A binder for this site had to cover a small hydrophobic patch while accommodating the acidic and hydroxyl-bearing side chains around it. The target was a phosphopantetheine attachment site from Gammaproteobacteria, and the binder was a helical miniprotein of 64 residues.

Target sequence: MLDAQQVKNEVLDNIIQEVATILSEKSQPITQLESATAFSELSLTSLDLAELISNLEARYEVDPFEELVAITSVVTIDDLAAAYTLGLSGQSEETHDALSEELKAIKNQTR

Starting binder: SYPMRRLMKKLLEFMKARGEEDDKYFIKIRDLYERIEAAEGDEEKEEEIIMEFLEVMEQYKKDN

All structures and binding effects described here were computed, and none was measured. At the start, the binder's first helix lay across target Leu49, Ala50 and Ile53, near the acids Glu51, Glu57 and Asp63, while its third helix covered target Leu47. Each variant was made from the best design so far, the working design, and compared with it.

## Variant 1: L7Y

Binder Leu7 rested against target Ala50 and Glu51. L7Y left the binder a weaker one in prediction. The tyrosine touched target Ala50 and Ser54, and binder Tyr60 lost its hydrogen bond to the backbone of target Ser46, suggesting that the larger ring disturbed the fit.

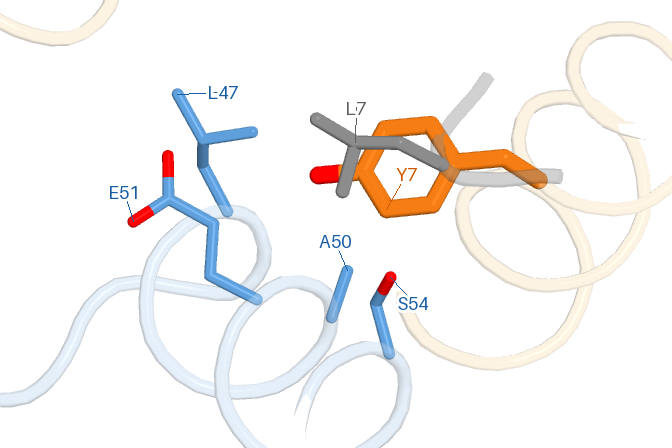
L7Y near target Ala50, Glu51 and Ser54, with the old side chain gray, the new one orange and target residues blue. In every panel, a dashed line is a polar contact in that particular model; the text follows the consensus of the predictions, so the two can differ.

## Variant 2: K9F and K61L

Binder Lys9 had no consistent target contact, while Lys61 lay against target Leu47. With K9F and K61L, the binder likely ranked far below the working design. The complex could not be modelled with confidence, so no contacts explained the drop, and neither replacement could be singled out.

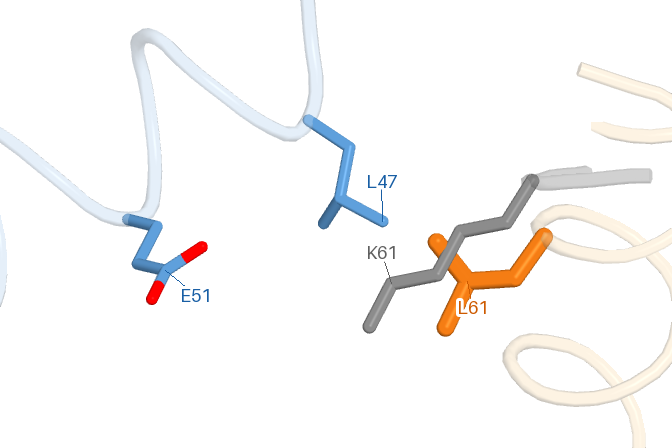
K61L beside target Leu47 and Glu51.

## Variant 3: A17R and K61E

Binder Ala17 grazed target Ile71 and Thr72, and Lys61 met target Leu47. A17R with K61E was expected to lower affinity sharply. Again, no reliable binding arrangement emerged. A glutamate near target Glu51 might have been repelled, but the arginine could equally have been responsible.

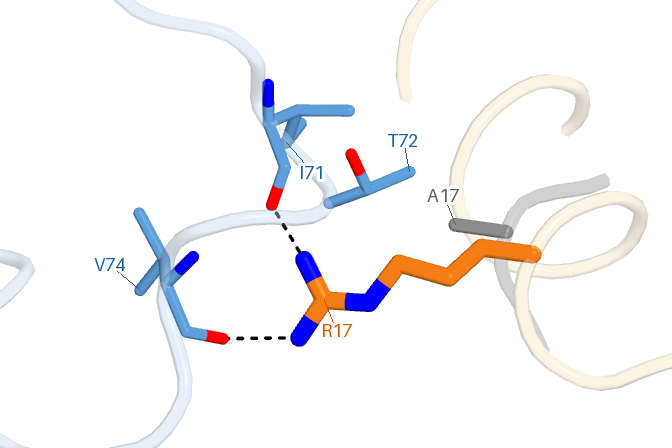
A17R near target Ile71, Thr72 and Val74.

## Variant 4: K10Y

Binder Lys10 lay over target Ala50 and Ile53 and formed a salt bridge with Asp63. K10Y gave a stronger predicted binder and became the working design. The tyrosine kept both packing contacts, reached target Ile71, and hydrogen-bonded to Glu57 and Asp63. It probably suited this boundary because its ring covered nonpolar surface while its hydroxyl engaged the acids.

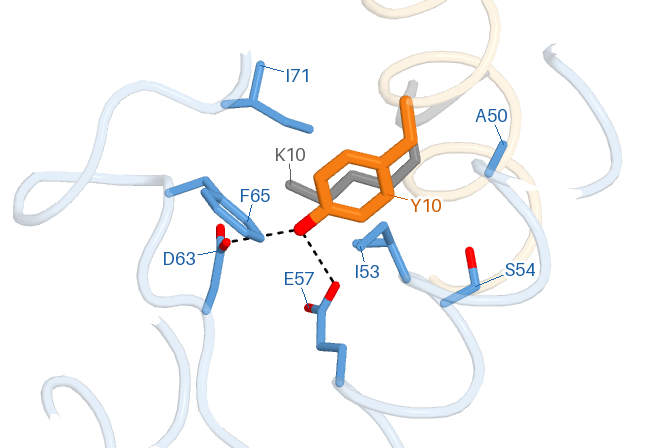
K10Y among target Ala50, Ile53, Glu57, Asp63 and Ile71.

## Variant 5: Y10V

Binder Tyr10 now linked the target's hydrophobic patch to Glu57 and Asp63. With Y10V, the binder likely fell below the working design. Valine still touched target Ala50 and Ile53 but lost Ile71 and the hydrogen bonds. Hydrophobicity alone apparently could not substitute for reach and a polar tip.

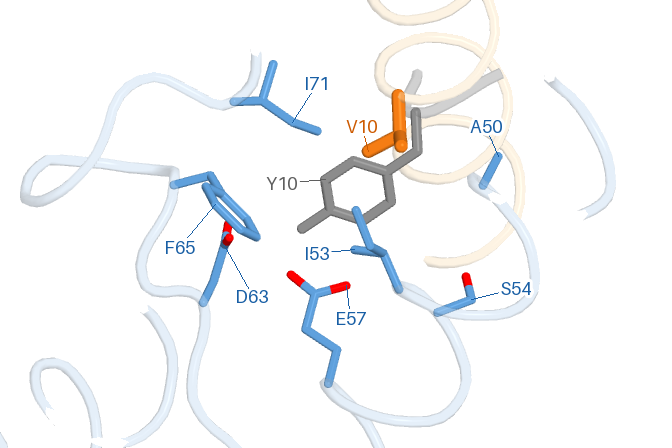
Y10V with target Ala50, Ile53, Glu57, Asp63 and Ile71.

## Variant 6: L7Y

Binder Leu7 still met target Ala50 and Glu51, now with Tyr10 nearby. L7Y was expected to lower affinity. The new ring added target Ser54, but binder Tyr10 lost its contact with target Ala50 and its hydrogen bond to Glu57, and binder Leu11 left target Leu47. Gains elsewhere seemingly did not offset these losses.

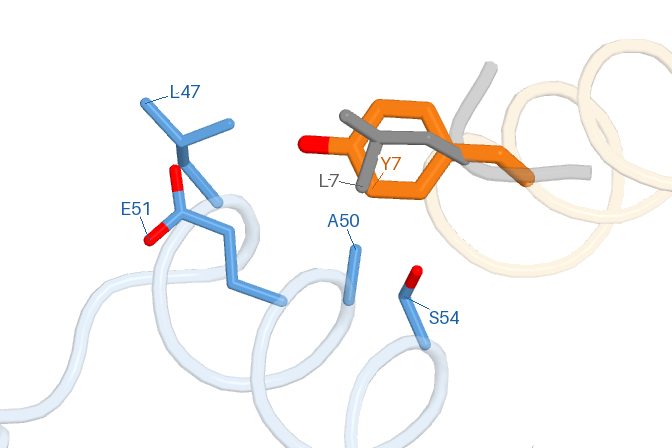
L7Y beside target Leu47, Ala50, Glu51 and Ser54.

## Variant 7: P3R

Binder Pro3 made no lasting contact with the target. P3R left the binder about equally good in prediction and was not kept. The arginine hydrogen-bonded to target Ser54 and Asn55 and touched Ala58, while a salt bridge between binder Lys61 and target Glu51 disappeared. Such exposed hydrogen bonds may gain little over bonds to water.

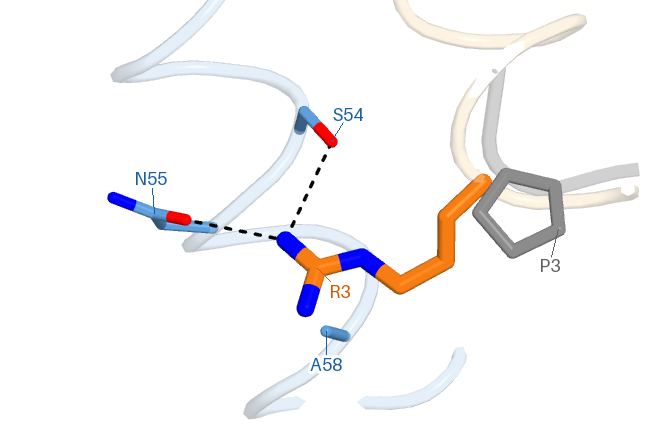
P3R near target Ser54, Asn55 and Ala58.

## Variant 8: A17I and D22G

Binder Ala17 only brushed target Thr72, and Asp22 sat in a loop without a regular target partner. With A17I and D22G, the binder likely ranked above the working design, and both were carried forward. Isoleucine packed against target Thr72, while glycine remained clear of the target. Fuller packing, an easier loop turn or both could have helped, but the two were not separated.

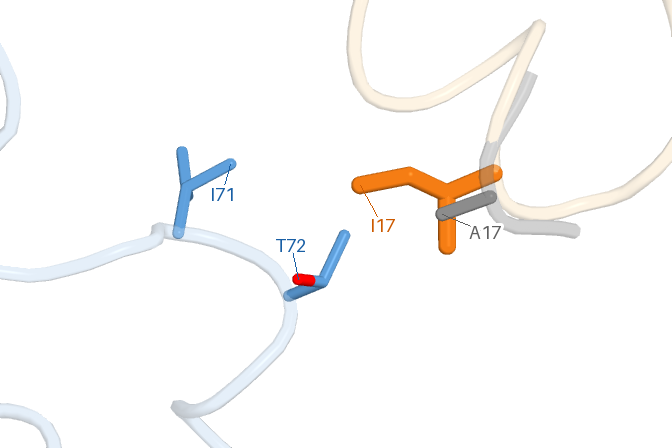
A17I beside target Ile71 and Thr72.

## Variant 9: L7Y

In the new working design, binder Leu7 retained target Ala50 and Glu51. Here L7Y was expected to lower affinity greatly. Tyrosine touched only Ala50, binder Arg6 lost its salt bridge to target Asp63, and binder Tyr60 left target Thr45. The disturbed contacts differed between backgrounds, but each time the ring seemed too bulky for this position.

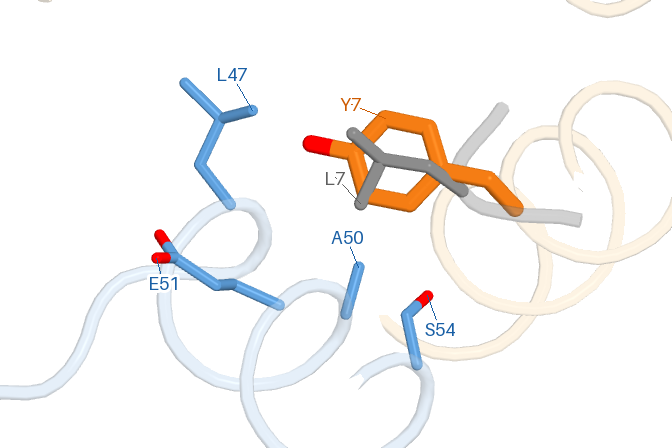
L7Y with target Ala50, Glu51 and Ser54.

## Variant 10: K61R

Binder Lys61 lay along target Leu47 and paired with Glu51. K61R left predicted binding about as strong, and lysine stayed. Arginine preserved both interactions, presumably because it too offers an aliphatic stem ending in a positive charge.

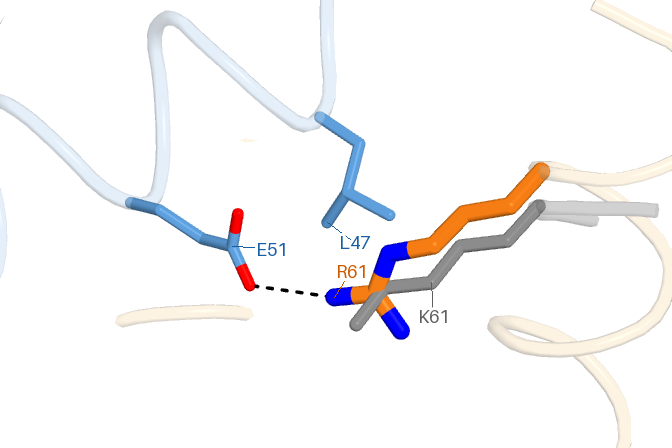
K61R next to target Leu47 and Glu51.

## Variant 11: I17L and N64L

Binder Ile17 leaned on target Thr72, and the terminal Asn64 skimmed target Thr45. With I17L and N64L, the binder likely ranked alongside the working design, and neither was kept. Leu17 maintained the Thr72 contact and Leu64 reached target Leu47, while binder Tyr60 lost target Thr45. This looked like an even exchange of packing.

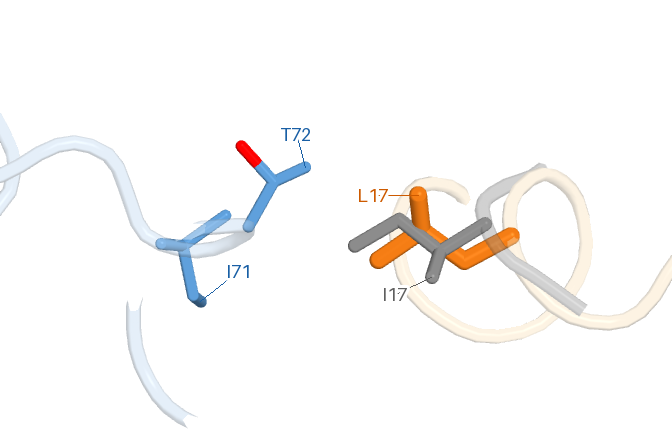
I17L near target Ile71 and Thr72.

## Variant 12: M15F

Binder Met15 made only glancing contact with target Ser46. M15F was expected to reduce affinity. Phenylalanine came no further into the interface, binder Leu11 gained target Ala50, and binder Glu20 lost its hydrogen bond to Ser46. The rigid ring may have displaced its neighbours, though the contacts did not establish a cause.

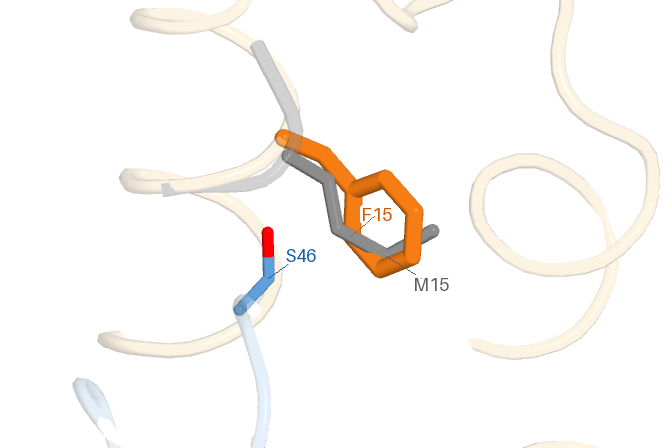
M15F beside target Ser46.

## Variant 13: E13A

Binder Glu13 scarcely reached target Ile71. E13A made for a weaker predicted binder. Alanine had the same marginal contact and nothing was lost elsewhere, so the interface contacts left this result unexplained.

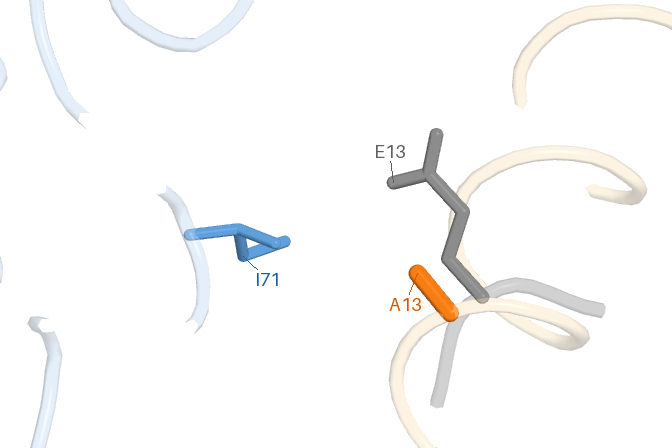
E13A near target Ile71.

## Variant 14: F14L

Binder Phe14 spanned target Ser46, Leu49, Ala50, Ile53 and Ile71. With F14L, the binder likely stood level with the working design, which kept phenylalanine. Leucine touched only Leu49 and Ala50, but binder Leu11 also settled on Ala50 and binder Arg18 hydrogen-bonded to Ser46. Those adjustments may have compensated for the smaller side chain.

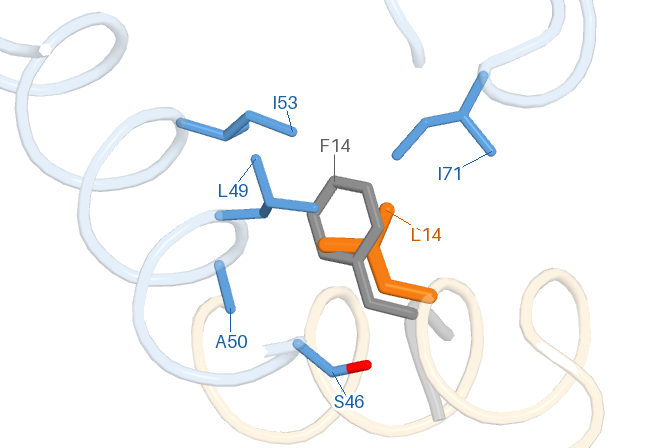
F14L over target Ser46, Leu49, Ala50, Ile53 and Ile71.

## Variant 15: R6M and I17R

Binder Arg6 formed salt bridges with target Glu57 and Asp63, and Ile17 contacted target Thr72. Together, R6M and I17R were expected to lower affinity markedly. Methionine hardly reached Asp63, whereas Arg17 kept the Thr72 contact and hydrogen-bonded to the backbone of target Ile71, Thr72 and Val74. The lost charge pairing was a plausible cause, although a cost from Arg17 could not be excluded.

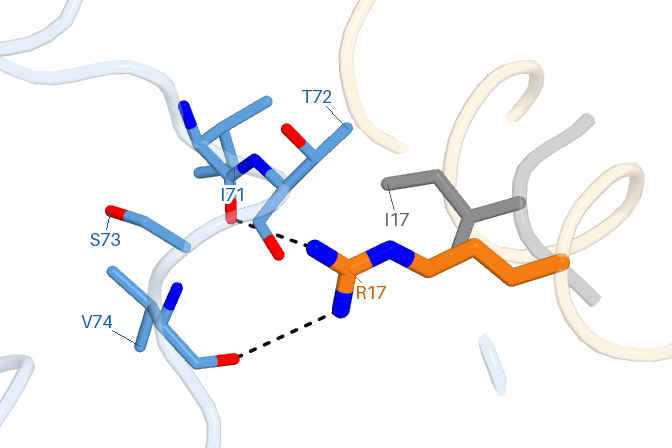
I17R alongside target Ile71, Thr72, Ser73 and Val74.

## Variant 16: E13D

Binder Glu13 still lay at the fringe of target Ile71. E13D left an equally good predicted binder and was not adopted. Aspartate had no persistent target contact. Since alanine had fared worse, the acid may have mattered within the binder itself, perhaps by pairing with nearby lysines.

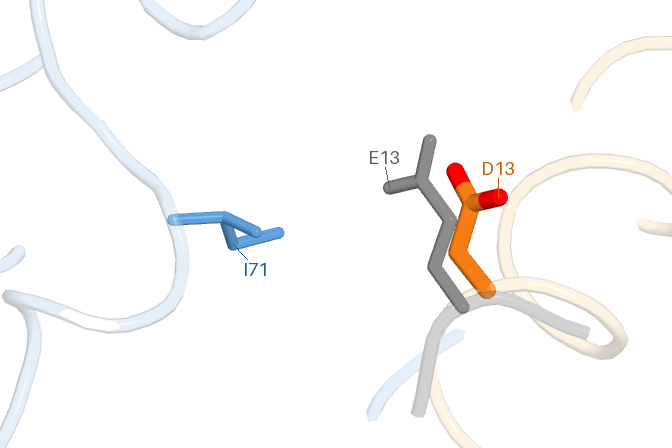
E13D near target Ile71.

## Variant 17: E20S

From its loop, binder Glu20 hydrogen-bonded to target Ser46. With E20S, the binder likely ranked alongside the working design, and glutamate remained. Serine made no stable target contact, so the bond appeared dispensable, and its loss alone was unlikely to explain M15F.

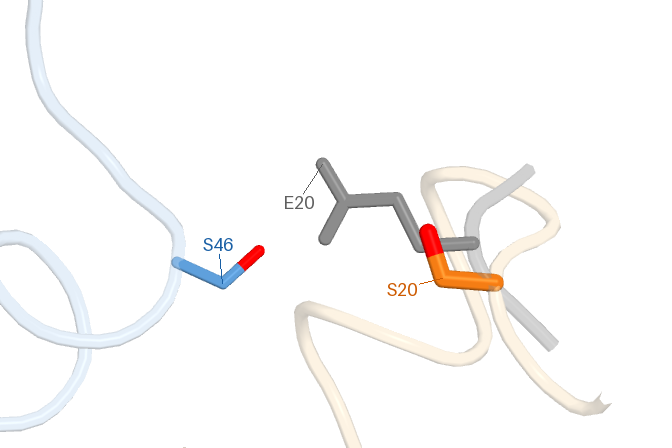
E20S beside target Ser46.

## Variant 18: L7K and Y10S

Binder Leu7 covered target Ala50 and Glu51, while Tyr10 packed against target Ala50, Ile53, Glu57 and Ile71 and hydrogen-bonded to Glu57 and Asp63. L7K with Y10S was expected to lower affinity severely. Lysine formed a salt bridge with Glu51 but left Ala50, and serine retained only Ala50. The new charge pair probably could not repay so much lost packing, though each replacement's share was unknown.

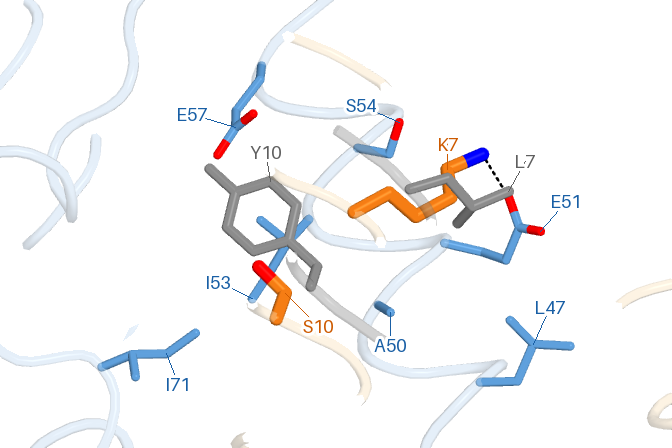
L7K and Y10S with target Ala50, Glu51, Ile53, Glu57 and Ile71.

## The final design and the site's preferences

The best design was variant 8, carrying K10Y, A17I and D22G. It was predicted to bind far better than the starting design, with a confidently modelled interface.

Final binder: SYPMRRLMKYLLEFMKIRGEEGDKYFIKIRDLYERIEAAEGDEEKEEEIIMEFLEVMEQYKKDN

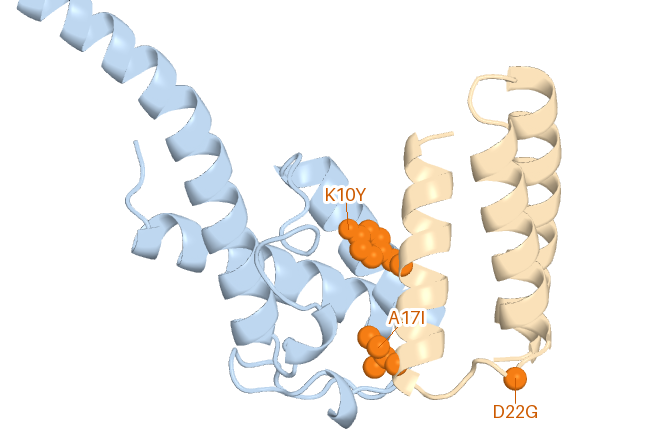
The final complex, with the target pale blue, the binder pale orange and side chains that differ from the start as orange spheres.

The predictions favored a nonpolar face on the binder's first helix, edged with partners for the target's acids. The clearest preference was for tyrosine at binder position 10, long enough to cover target Ile53 and Ile71 and bond to Glu57 and Asp63. Position 7 suited leucine over target Ala50, position 14 accepted phenylalanine or leucine, and position 17 accommodated isoleucine or leucine against target Thr72, with glycine at 22 in both cases. Binder Leu11, Met57 and Tyr60 covered target Leu47 but were never varied.

Around that face, the models supported keeping binder Arg6 opposite target Glu57 and Asp63, lysine or arginine at 61 near target Glu51, and an acid at 13. They disfavored tyrosine at 7, phenylalanine at 15, alanine at 13 and a short side chain at 10. Arginine at 17 and removal of the positive charge at 6 or 61 also warranted caution, although these were seen only in paired replacements. Adding or removing peripheral hydrogen bonds, as at binder positions 3 and 20, made little predicted difference.